# Fitting a minibinder to an HxlR family regulator

A tryptophan offers its broad indole ring at the binding site of this target, an HxlR family transcriptional regulator from Deinococci. Every structure and outcome here is computed, and none has been measured.

Target sequence: MHPAPPAFCPVYRAIGVLQEKWVLHIVRALLDGEKGFNELARAVGGCNSATLTQRLEHLEALALIAKRTEDSQGKLARSVYSLTPAGRELQGVIDAIGNWAREHLDEAPHAPAPLA

Starting binder: MSWAEIIRELRKELEAMLKNAPDLAAEVAADDDDDDDDDDDDYPGPWAREAKIYIKILRVFRRRLAAG

Co-folded model of the target and the binder:
């Protein structure tokens, strides 16, 4: 059994997921609305396709994002990703950090416009 | 416990740390040695710098939870 109750709890494990590279980028991009794979790759920036795929599969397995397939007439079907209600709760976490950083750090993030 | 409940609890505990940790800004600044040593820098999007700040704060938060 883990000796530290907060470290054992699901909160500690959730922080580990958020610390994976690109995860917060993906969440931030999807807060703007659903996006296809190539749209996500552009919005995240700098993430190679294999890594992006792995991150998306992981987040989907955790039910933080959802994937659906759209038929494109005359083209291959494409995957579209969106945040689940659970994933959208991450906006509050992101906002709390951003507000603190703007108040306490010289290099505060310049937050994009909030989503609808 | 659902992920939504977990995330809400995470936010609550994070906000408490942010409010009660006067040395946090210095700890975050000290934790930022390099932007990205060995991952791709070929296209830093508008969120790359912001995400690093978020990851540093989450790293400190995780360390504090593990310590006690």

The 68-residue binder has three helices. Helix 1 lays W3, I7 and L10 against nonpolar target residues including L64, L90 and V93. Helix 2 meets the tryptophan, target W100, while helix 3 runs from target H25 past I97 to Y12. Each round makes substitutions in the running best, initially the starting binder.

## Round 1: A51M/Y54A/I55T

What comes of these three substitutions in helix 3?

The predicted effect is positive, and the variant becomes the running best. Binder A51 touched only target H25, whereas the long, flexible methionine also reaches L24, R28 and I94. Binder A54 keeps only target I97 of the tyrosine's partners, and T55 settles against target Q19. Hydrogen bonds form from binder A48 to target H25 and binder R59 to target Q19, though binder E50 loses its salt bridge to target R28. Methionine may fill space the tyrosine vacates, but no substitution is isolated.

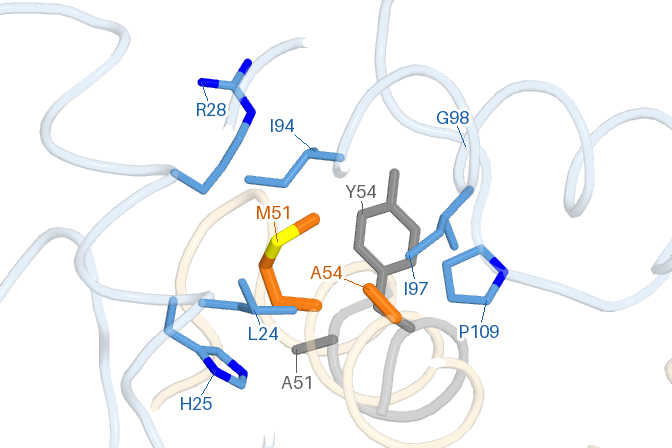
Y54A and A51M near target L24, H25, R28, I94 and I97, with old side chains gray, new ones orange and target residues blue. Here and below, any dashes link polar atoms that lie close in one sampled model; the text follows the consensus of the predictions, so the two can differ.

## Round 2: R11D/L14R/D37Q/E50S

How does the design take this reshuffling of charges?

The predicted effect is strongly negative. Binder position 11 loses target G92, and position 14 shifts from target I97 to A96, while Q37 and S50 shed only marginal contacts. Replacing a leucine on nonpolar surface with a charged residue is a plausible cause, though unproven.

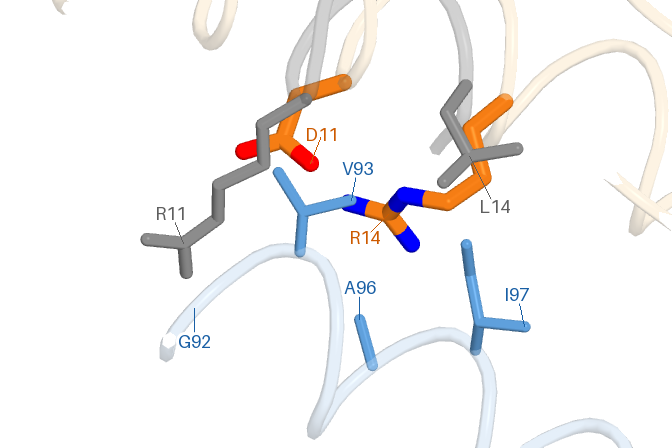
L14R and R11D beside target G92, V93, A96 and I97.

## Round 3: R11K

What happens when lysine replaces this helix 1 arginine?

The predicted effect is neutral, so arginine stays. Both long, positive side chains rest on target G92.

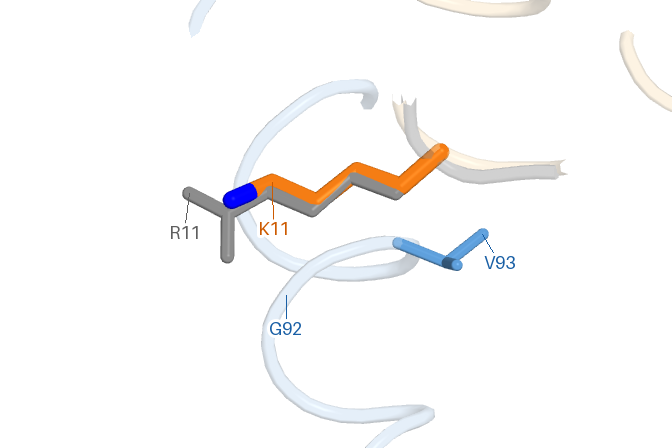
R11K with target G92 and V93.

## Round 4: I6V

Does one carbon fewer matter here in helix 1?

The prediction hardly moves, and I6 remains. Valine, also branched and nonpolar, covers the same target residues, P10 and V11.

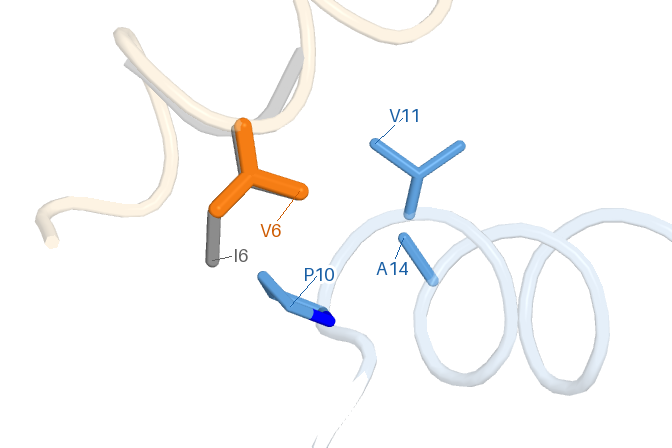
I6V with target P10, V11 and A14.

## Round 5: I7E/R11N/T55S/I57K

How do these polar replacements in helices 1 and 3 fare?

Their predicted effect is sharply negative, and the binder can no longer be placed reliably. Binder I7 had lain against target E89 and L90, and binder I57 against target I97 and W100. Charges probably suit these sites poorly, but without a dependable structure the cause is uncertain.

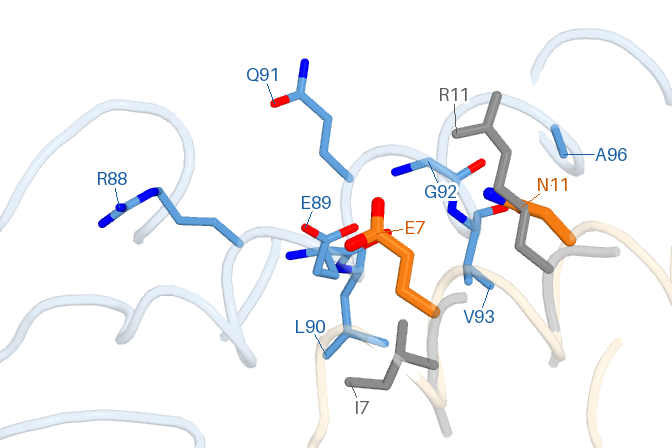
I7E and R11N, laid onto the earlier design's pose, near target E89, L90 and G92.

## Round 6: A48Q

What does glutamine do near the start of helix 3?

Its predicted effect is negligible, and it is not kept. Like alanine, it hydrogen-bonds to target H25 through the backbone, which may explain the indifference.

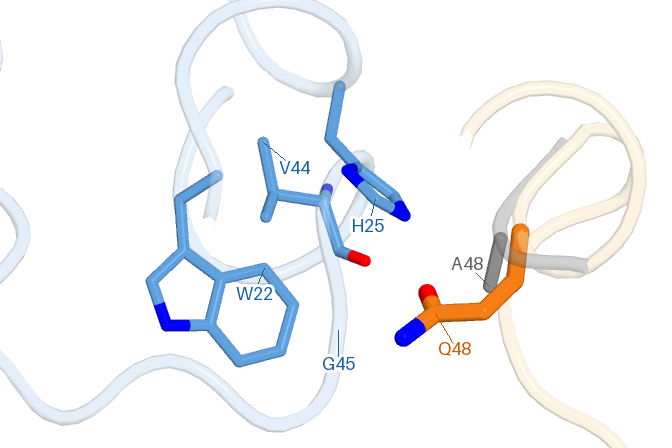
A48Q near target W22, H25, V44 and G45.

## Round 7: A48G

And with no side chain at that position?

The predicted effect is again neutral, leaving A48 in place. Glycine preserves the backbone bond to target H25.

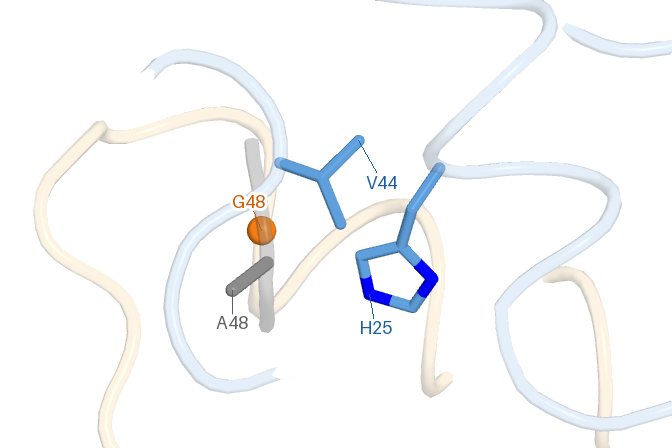
A48G with target H25 and V44.

## Round 8: W3L

How does leucine compare with tryptophan early in helix 1?

The two come out about level in prediction, and W3 stays. Leucine gives up target A14 and L62, including a hydrogen bond to the L62 backbone, but retains L64 and adds A63 and A86. The large ring appears dispensable.

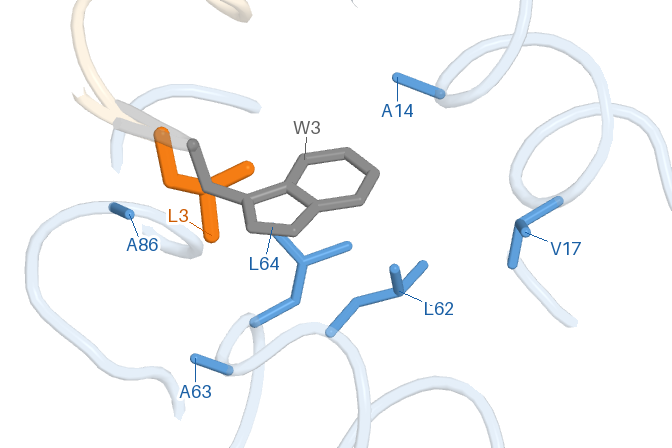
W3L among target A14, L62, A63, L64 and A86.

## Round 9: I7P/L24M/V28K

What follows from altering helices 1 and 2 this way?

A negative predicted effect follows, and the variant is dropped. Proline still touches target E89 and L90, but nearby binder W3 loses target A14, L64 and its hydrogen bond to L62. Proline lacks a backbone NH and may distort the helix. Binder position 24 also leaves target W100, so the blame may be shared.

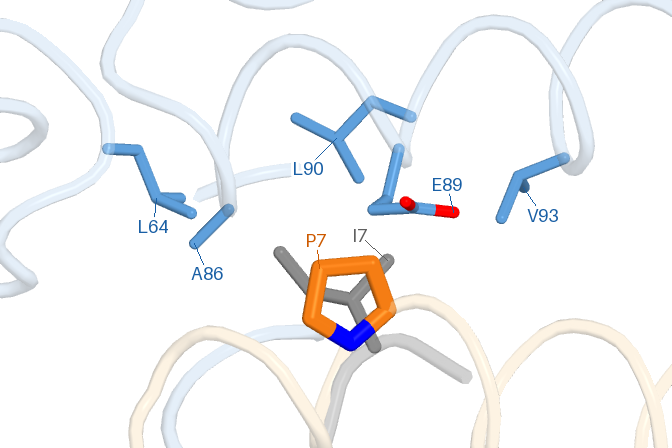
I7P near target L64, A86, E89 and L90.

## Round 10: Y43S/I57W

What if the loop loses a ring and helix 3 gains one?

The predicted effect is negative. Binder Y43 rested on target G45, which serine only grazes, while W57 meets target I97 and W100 just as isoleucine did. Either lost loop packing or added bulk could be responsible, and neither substitution is kept.

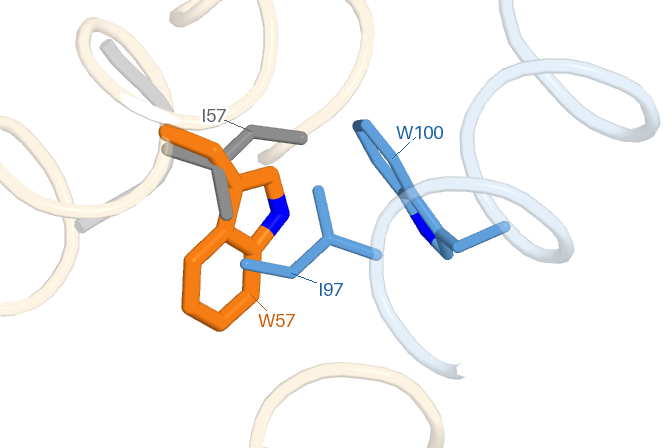
I57W with target I97 and W100.

## Round 11: W3M/D42E

How does methionine in helix 1 fare alongside a longer loop acid?

This pair has a positive predicted effect and joins the running best. M3 holds target L62 and L64, trading A14 and the hydrogen bond for A86, and binder I7 now reaches target L64. Position 42 makes no lasting contact either way, so methionine's flexible fit is the likelier explanation, though it is not tested alone.

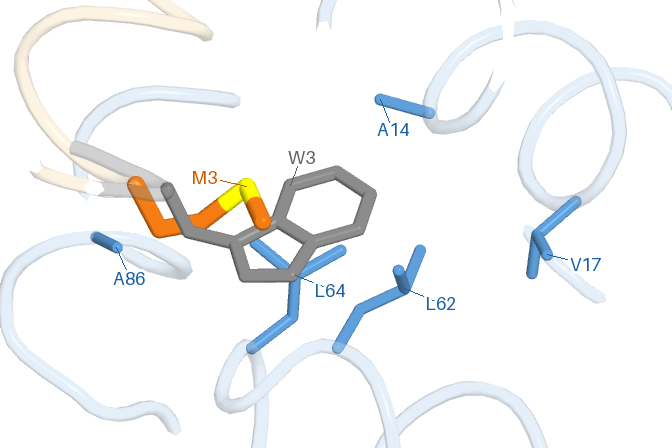
W3M among target A14, L62, L64 and A86.

## Round 12: M1Q

Does the binder's first residue make a difference?

The predicted effect is positive, and Q1 is carried forward. Methionine had no stable partner and glutamine merely brushes target P10, so the contacts do not explain the gain.

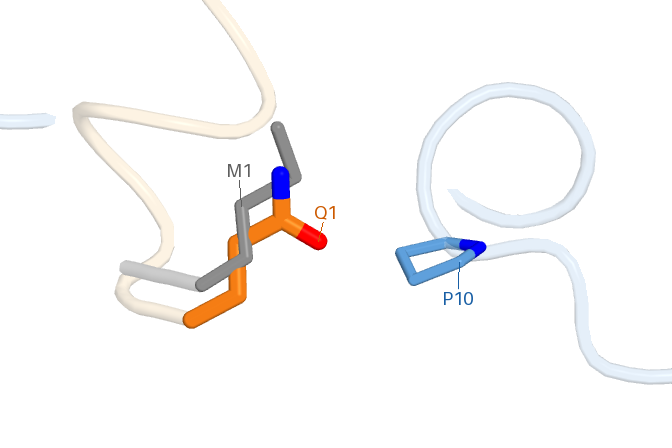
M1Q with target P10.

## Round 13: A48G/A54Y/T55I

What happens when two original helix 3 residues return, together with a glycine?

The result is a negative predicted effect, and the running best stands. Y54 adds target I94 and G98, and I55 adds target L24. However, binder M51 loses target I94, binder R59 loses a hydrogen bond to target Q19, and G48 loses the one to target H25. Since glycine alone was neutral, suspicion falls on the other two, with tyrosine perhaps competing with M51 for space.

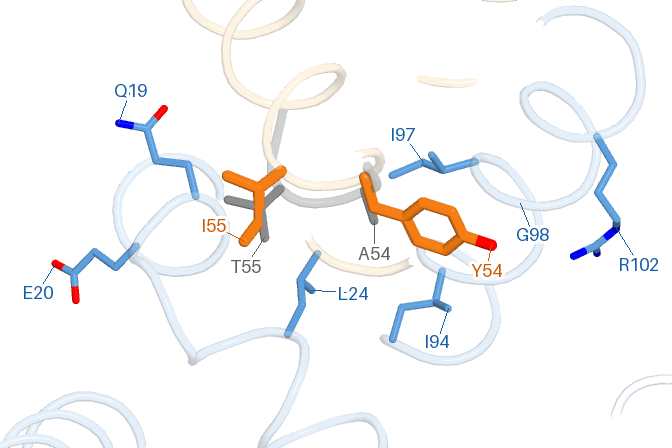
A54Y and T55I near target Q19, L24, I94, I97 and G98.

## Round 14: M3W/D23N/M51A/T55I

Where do three reversions and an amide in helix 2 lead?

They lead to a negative predicted effect and are discarded. A51 keeps target H25 but loses L24, R28 and I94, I55 scarcely reaches target Q19, and W3 swaps target A86 for A14. With alanine at both 51 and 54, the binder probably leaves this patch underfilled, though the other substitutions may contribute.

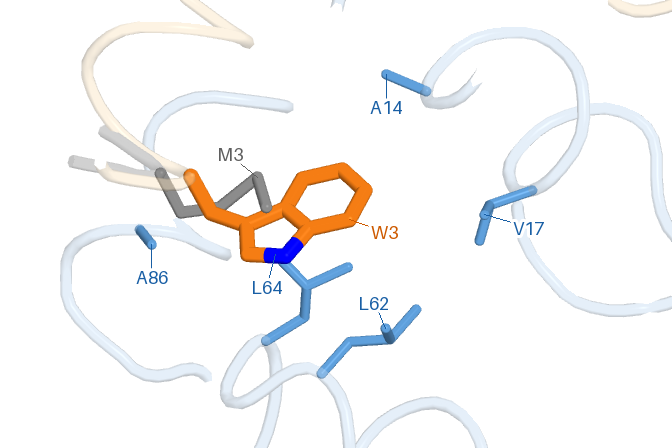
M3W among target A14, L62, L64 and A86.

## Round 15: A16E/D41E/I57V

What do two glutamates and a valine change?

Their predicted effect is neutral, and none is retained. Valine preserves the nonpolar contacts with target I97 and W100, while binder positions 16 and 41 stay off the interface.

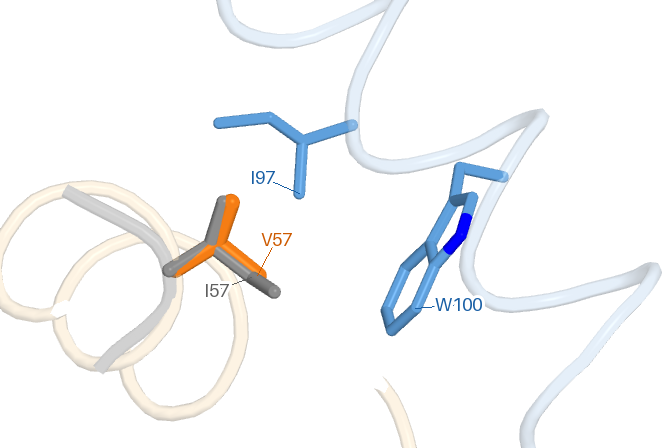
I57V with target I97 and W100.

## Round 16: D33A/A48G

How does trimming side chains in helices 2 and 3 turn out?

No appreciable effect is predicted, so the running best is unchanged. Binder position 33 has no regular target partner, and G48 maintains the backbone bond to target H25.

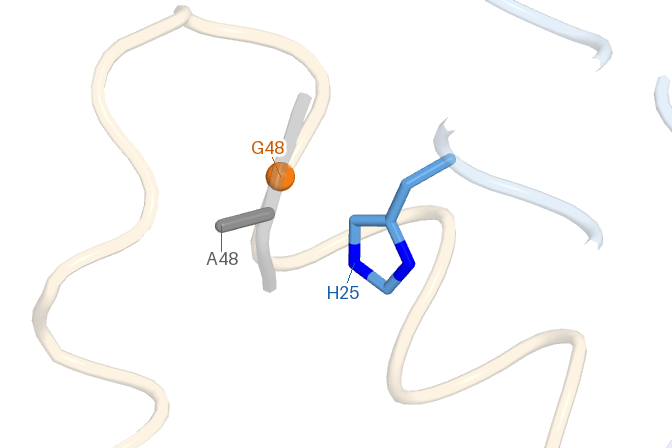
A48G with target H25.

## Round 17: R11K/D32E/K56F/G68Q

What comes of these four substitutions spread along the chain?

Together they have a positive predicted effect and give a new running best. K11 keeps target G92 but loses V93, E32 and F56 lack steady contacts, and Q68 only skims target P3. Elsewhere, binder V28 gains target W100 and L105, while binder L18 leaves target A96. Lysine alone was neutral earlier, so helix 2 may be settling indirectly, but the substituted residues' own contacts offer no explanation.

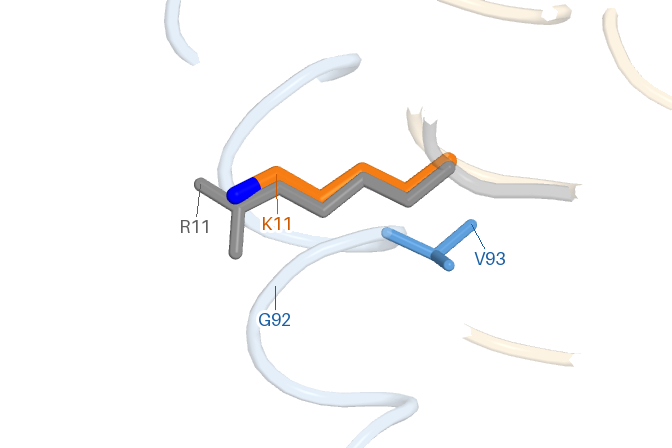
R11K with target G92 and V93.

## The resulting design

The round 17 design is the best overall, with a confidently modelled interface. Relative to the start it carries M1Q/W3M/R11K/D32E/D42E/A51M/Y54A/I55T/K56F/G68Q, whose combined predicted effect is strongly positive.

Final binder: QSMAEIIRELKKELEAMLKNAPDLAAEVAADEDDDDDDDDDEYPGPWAREMKIATFILRVFRRRLAAQ

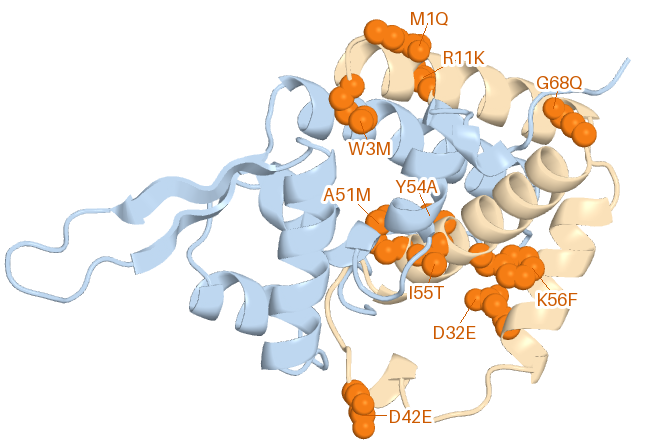
The final complex, with the target pale blue, the binder pale orange and side chains that differ from the start as orange spheres.

## What this target wants

The predictions favor aliphatic side chains along binder helix 1: methionine at 3 and isoleucine at 7 around target L64, and leucines at 10 and 14 against target V93 and I97. Binder L18, L24, A25, V28 and I57 gather around target W100, with valine tolerated at 57.

On helix 3, they favor a long M51 reaching target I94, combined with a small A54 and with T55 and R59 beside target Q19. Binder position 48 bonds through its backbone and accepts alanine, glutamine or glycine, while position 11 accepts arginine or lysine.

They disfavor variants with charges at binder positions 7, 14 or 57, proline at 7, large rings at 54 or 57, or alanine at 51. Each of these came with other substitutions, so each warning is an inference.